The target was the ribosomal silencing factor RsfS from Pseudomonadota.

Target sequence (residues cited without a prefix): MNTDQITAAVVEAIEDIKGQDIVVLDVSAQSSLFERMVIASADSTRQTKAIAHNVQEKLKEAGIPDQGIEGLASGEWVLLDLGSVIVHVMQPAVRQYYNLEALWSAAADQRSRRQSEA

Starting antibody Fv (heavy and light chains prefixed H: and L:, each numbered sequentially): VH: QVQLVQSGAEVKKPGASVKVSCKAFGYTFKFYLIHWVRQAPGQGLEWVGWIYPLYGITNYAQKFQGRVTMTRDTSISTAYMELSRLRSDDTAVYYCARDEIPKRYLDIWGQGTMVTVSS VL: DIQMTQSPSSVSASVGDRVTIACRASESVSKYLNWYQQRPGKAPQLLIYAADNLQSGVPSRFSGSGSGTDFTLTINSLQPEDFATYYCQQHPTSLATFGGGTKLEIK

All structures and binding outcomes described here were computed predictions, and none was measured experimentally.

## Variant 1: H:F31V

The substitution H:F31V, in CDR-H1, made predicted binding much weaker than in the starting design. H:Phe31 had rested against Glu70, Leu79 and Asp81, whereas the valine variant could not be placed reliably on the target. A short, branched side chain probably could not span the strand surface that the ring had covered.

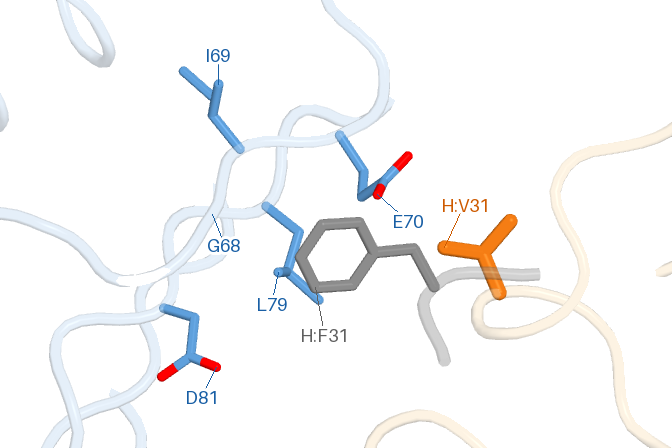
H:F31V near Glu70, Leu79 and Asp81, with the old side chain in gray, the new one in orange and target residues in blue. Here and below, any dashes link polar atoms that lie close in one sampled model; the text counts only contacts that most of the models share.

## Variant 2: H:T28I, H:Y55R and L:H91S

Combining H:T28I, H:Y55R and L:H91S also weakened predicted binding greatly. H:Thr28 had only grazed Glu70, but H:Tyr55 in CDR-H2 had lain among Phe34, Met37, His88 and Trp104 and hydrogen-bonded to His88. L:His91 in CDR-L3 had made a hydrogen bond to Tyr97. No dependable complex emerged. A charged arginine may have suited those largely nonpolar surroundings poorly, although the three effects could not be separated.

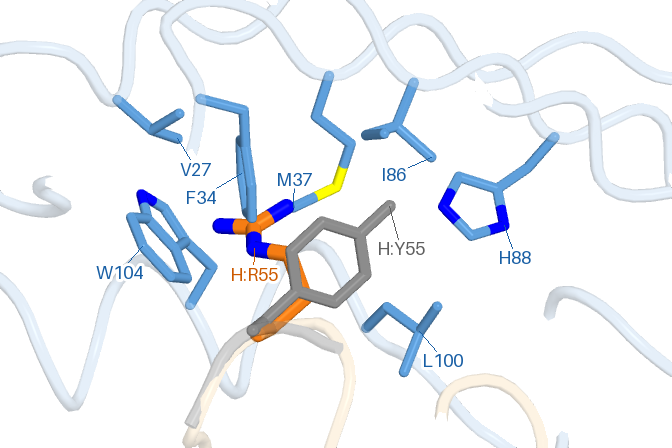
H:Y55R among Phe34, Met37, His88 and Trp104, with the variant superimposed on the earlier design's pose.

## Variant 3: H:K30Y, H:P102Y and L:H91Q

With H:K30Y, H:P102Y and L:H91Q together, predicted binding was weaker. The original residues had supplied a salt bridge from H:Lys30 to Asp81, packing of H:Pro102 against Glu76, and the contact of L:His91 with Tyr97. Tyrosine could not replace the charge of lysine, but the variant's position on the target was uncertain and no single substitution could be blamed.

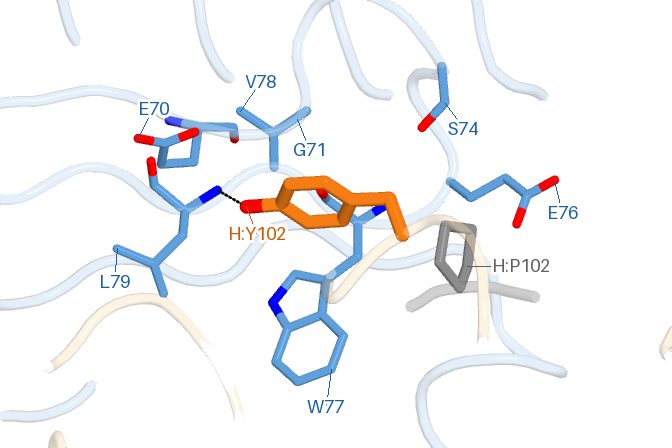
H:P102Y with Glu70, Glu76, Trp77 and Leu79.

## Variant 4: H:D99E

H:D99E, in CDR-H3, strengthened predicted binding, and this variant became the working design. Aspartate had both packed against Tyr98 and hydrogen-bonded to it. Glutamate kept the hydrogen bond, while H:Pro102 gained contact with Tyr98 and H:Arg104 lost it. The bond from H:Tyr32 to Glu70 and the contact of H:Tyr55 with Phe34 also disappeared. The extra methylene may have let the carboxylate reach Tyr98 with better geometry, though the contacts alone did not explain the gain.

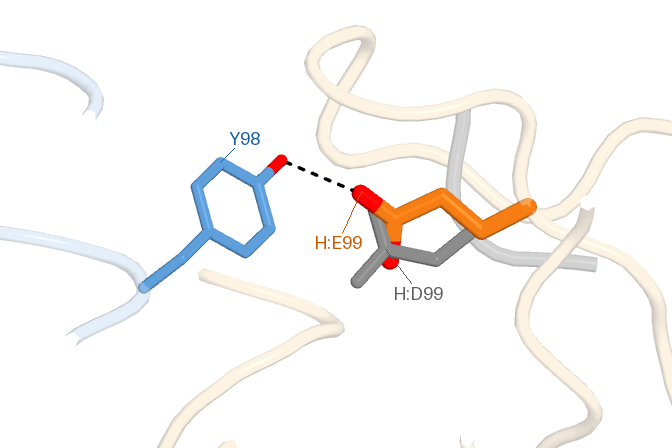
H:D99E beside Tyr98.

## Variant 5: H:F31P, H:W50R and H:Y52H

Predicted binding fell sharply when H:F31P, H:W50R and H:Y52H were added to the working design. H:Phe31 had covered Glu70 and Leu79, while H:Trp50 and H:Tyr52 had met the helical residues Leu103 and Leu100, respectively. The variant had no trustworthy binding orientation. Exchanging three large aromatic side chains for smaller or more polar ones probably removed too much nonpolar packing.

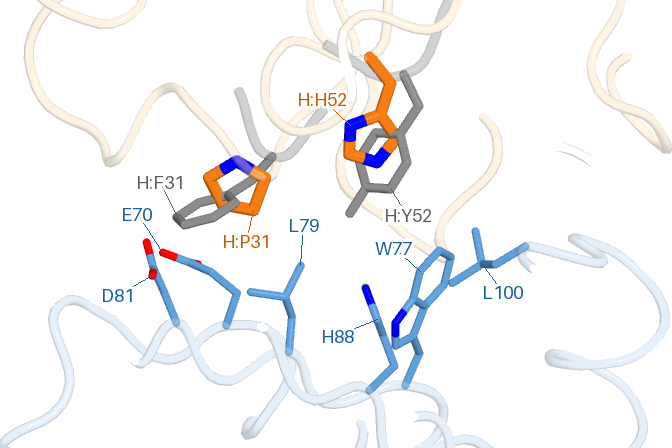
H:F31P and H:Y52H with Glu70, Trp77, Leu79, His88 and Leu100.

## Variant 6: L:P92Y

The CDR-L3 substitution L:P92Y gave stronger predicted binding and was carried forward. Tyrosine, like proline before it, only brushed Tyr97. The changes lay elsewhere: H:Tyr55 gained packing against Val27 and H:Glu99 against Tyr98, while L:His91 lost its packing against Tyr97. The benefit therefore seemed indirect, perhaps arising from release of the constraint that proline placed on the loop backbone.

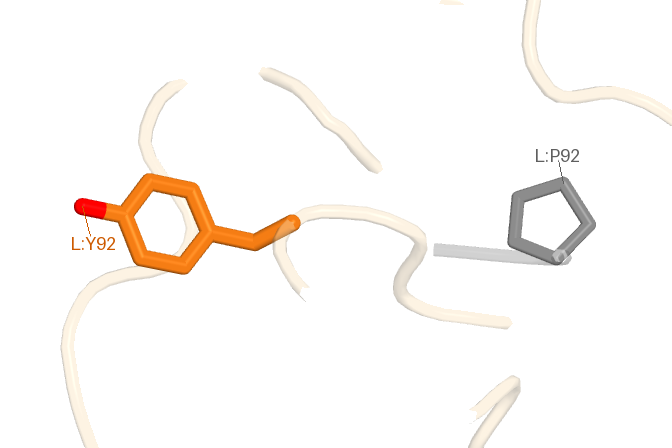
L:P92Y, with the old binder superimposed on the new pose and no target residue near enough to be drawn.

## Variant 7: H:Y55L

H:Y55L left predicted binding much weaker. Tyrosine had contacted Val27, Met37, His88 and Trp104, with a hydrogen bond to His88, whereas leucine reached only Phe34 and Met37. H:Tyr52 took up a hydrogen bond to His88, but in this setting that apparently did not make up for the lost ring.

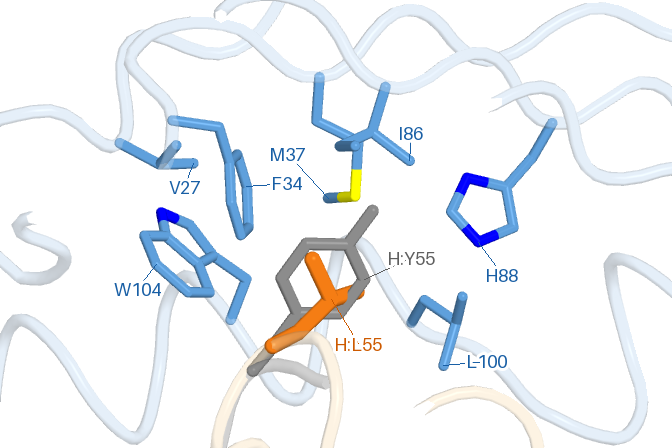
H:Y55L among Val27, Phe34, Met37, His88 and Trp104.

## Variant 8: H:Y55S

Serine at the same position, H:Y55S, likewise produced far weaker predicted binding. The well-defined contacts of H:Tyr55 gave way to a complex that could not be modelled with confidence. Serine retained a hydroxyl group, but was presumably too short to deliver it to His88 and offered little surface to Met37 and its nonpolar neighbours.

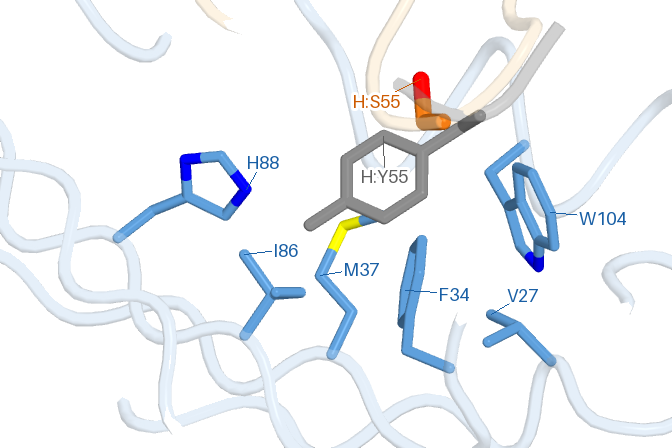
H:Y55S with Val27, Met37, His88 and Trp104.

## Variant 9: H:T28G

Predicted binding was weaker after H:T28G in CDR-H1. Threonine had made marginal contact with Glu70, glycine made no persistent contact, and H:Tyr55 lost its packing against Val27. These small changes explained little, although glycine may have loosened the loop that carried H:Lys30 and H:Phe31.

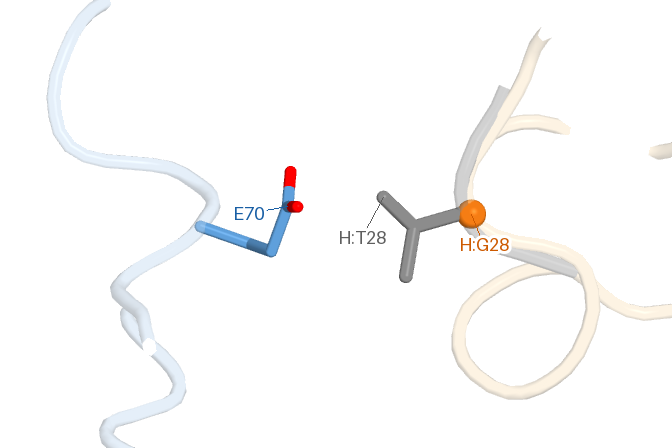
H:T28G beside Glu70.

## Variant 10: H:P102F

H:P102F, in CDR-H3, weakened predicted binding. Proline had fitted against Glu76, Trp77, Val94 and Tyr98. Phenylalanine kept only Trp77 and Tyr98, adding a backbone hydrogen bond to the latter. The adjacent H:Ile101 left both of those aromatic residues for Glu70, and H:Phe31 gained contact with Asp81. The larger ring seemed to disturb a close fit shared by two neighbouring loop residues.

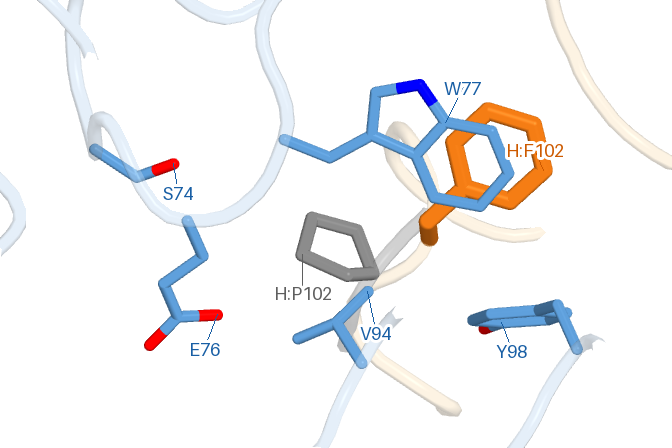
H:P102F among Glu76, Trp77, Val94 and Tyr98.

## Variant 11: L:H91T

With L:H91T, predicted binding became stronger, and the substitution joined H:D99E and L:P92Y in the working design. L:His91 had by then been only in light contact with Tyr97, whereas L:Thr91 formed a backbone hydrogen bond to it. Because the bond involved the main chain, the smaller side chain probably helped by letting CDR-L3 settle suitably against the target helix.

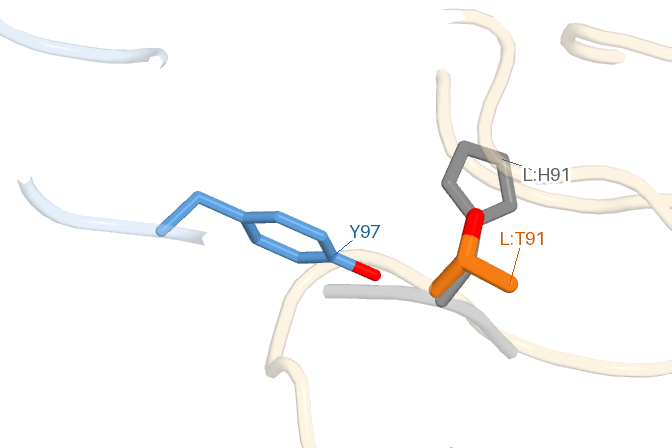
L:H91T beside Tyr97.

## Variant 12: H:Y55S

Applied to the updated working design, H:Y55S again gave weaker predicted binding, though the drop was less severe. Tyrosine had packed against Val27, Met37 and His88 and hydrogen-bonded to His88. Serine merely skimmed Phe34, Met37 and Trp104, and H:Lys30 lost contact with Phe34. This supported the inference that a small polar residue left the hydrophobic patch poorly covered.

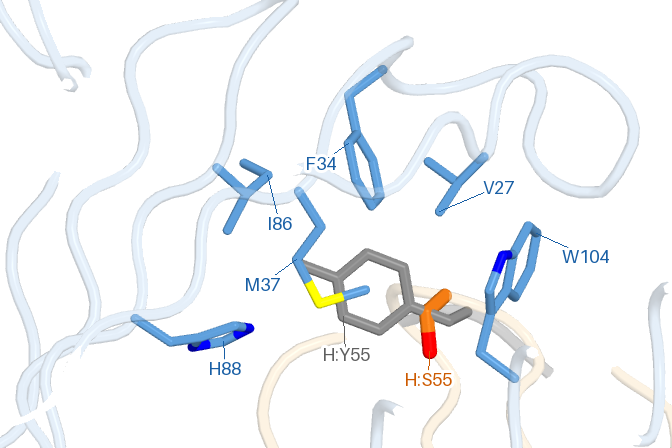
H:Y55S with Phe34, Met37, His88 and Trp104.

## Variant 13: H:E99I

A large loss of predicted binding followed H:E99I. Glutamate had packed against Tyr98 and hydrogen-bonded to it, but isoleucine made only glancing contact with Tyr97 and Tyr98. H:Tyr52 gained Trp77 as a partner, while H:Lys30, H:Tyr55 and H:Asn59 lost Phe34, Val27 and Leu103, respectively. Both aspartate and glutamate had offered Tyr98 a hydrogen-bond acceptor, and its absence was the likeliest cause.

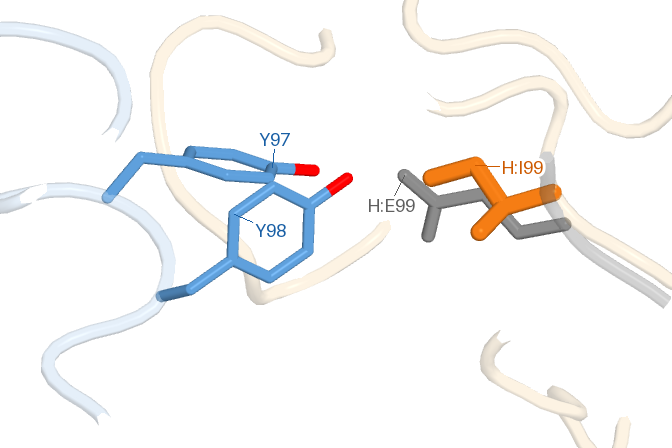
H:E99I beside Tyr97 and Tyr98.

## Variant 14: L:A96W

L:A96W, in CDR-L3, left predicted binding essentially unchanged and was not retained. Alanine had made no lasting contact with the target. Tryptophan formed a hydrogen bond to Tyr97, but L:Ser94 ceased to pack against that same residue, so the gain and the loss may have cancelled.

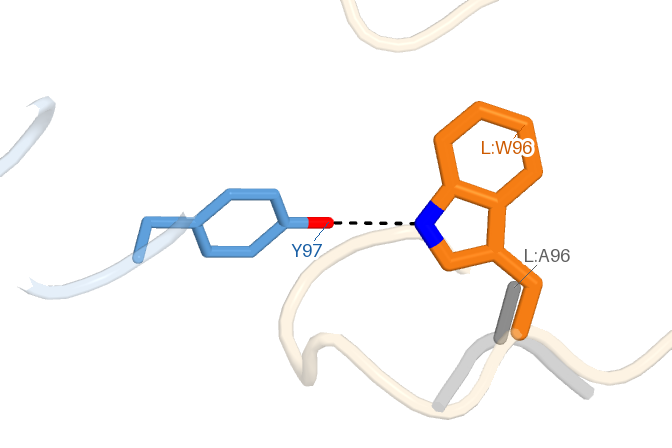
L:A96W beside Tyr97.

## Variant 15: H:F31Y, H:L54I and H:Y55V

Together, H:F31Y, H:L54I and H:Y55V made predicted binding stronger, and all three entered the working design. H:Tyr31 preserved the ring's contacts with Glu70 and Leu79, added Gly68 and Asp81, and hydrogen-bonded to Asp81. H:Leu54 had touched Phe34, whereas H:Ile54 lay against Leu79, Asp81 and Ile86. H:Val55 gave up Val27 and His88 and packed against Phe34 and Met37. H:Tyr52 now supplied the hydrogen bond to His88, and H:Lys30 lost contact with Phe34.

H:Y55L alone had produced a similar arrangement around Met37 and His88 yet fared badly. The new contacts of H:Tyr31 and H:Ile54 may therefore have compensated for the lost tyrosine, but no variant isolated any of the three substitutions.

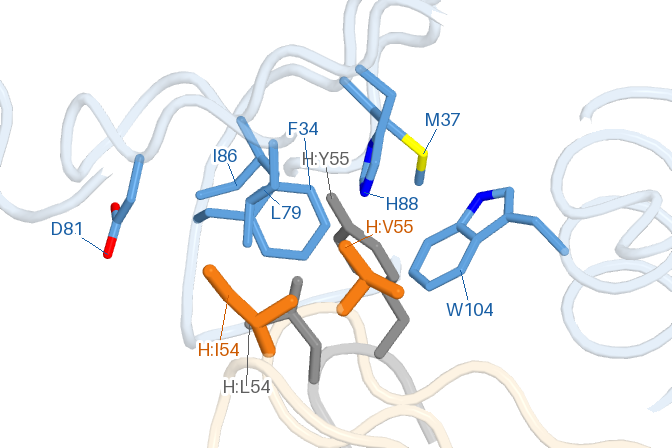
H:Y55V and H:L54I with Phe34, Met37, Leu79, Asp81 and Ile86.

## Variant 16: H:P102T

H:P102T resulted in weaker predicted binding. Threonine kept proline's contacts with Glu76 and Trp77 but not those with Val94 and Tyr98. H:Ile101 also lost Tyr98 and H:Ile54 lost Leu79, although H:Tyr32 regained its hydrogen bond to Glu70. As with phenylalanine, the result suggested that proline's compact, rigid ring held CDR-H3 against the target helix.

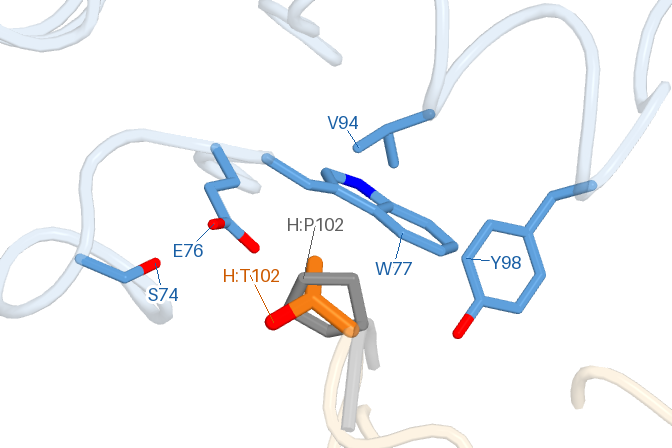
H:P102T among Glu76, Trp77, Val94 and Tyr98.

## The final design and the target's preferences

The best design was variant 15, which carried H:F31Y, H:L54I, H:Y55V, H:D99E, L:H91T and L:P92Y. Its predicted binding was much stronger than that of the starting design, and its interface was modelled with confidence.

Final sequence: VH: QVQLVQSGAEVKKPGASVKVSCKAFGYTFKYYLIHWVRQAPGQGLEWVGWIYPIVGITNYAQKFQGRVTMTRDTSISTAYMELSRLRSDDTAVYYCAREEIPKRYLDIWGQGTMVTVSS VL: DIQMTQSPSSVSASVGDRVTIACRASESVSKYLNWYQQRPGKAPQLLIYAADNLQSGVPSRFSGSGSGTDFTLTINSLQPEDFATYYCQQTYTSLATFGGGTKLEIK

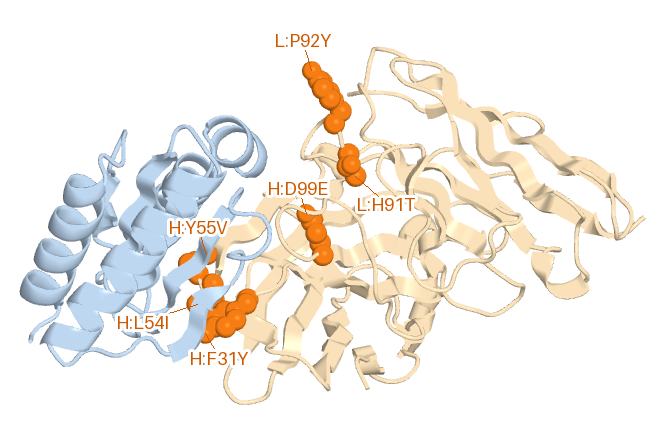
The whole final complex, with the target in pale blue, the binder in pale orange and side chains that differ from the start as orange spheres.

Along the target's strands, the predictions favored an aromatic ring at H:31 over Glu70 and Leu79, with H:Tyr31 and the positively charged H:Lys30 both engaging Asp81. In CDR-H2 they favored nonpolar coverage: H:Ile54 and H:Val55 covered the region of Phe34, Met37 and Ile86, while H:Trp50, H:Tyr52 and H:Ile57 covered Leu100, Leu103 and Trp104. His88 had a tyrosine as its hydrogen-bond partner, first H:Tyr55 and later H:Tyr52.

At the helical residues Tyr97 and Tyr98, the predictions favored glutamate at H:99, proline at H:102 beside the nonpolar H:Ile101, and a CDR-L3 carrying L:Thr91 and L:Tyr92, with backbone hydrogen bonds to Tyr97 from L:Thr91 and L:Thr93. They disfavored removing the ring at H:31, glycine at H:28, a nonpolar replacement for the acid at H:99, and exchanging H:Pro102. Shrinking H:Tyr55 to leucine or serine without accompanying changes was also predicted to weaken binding.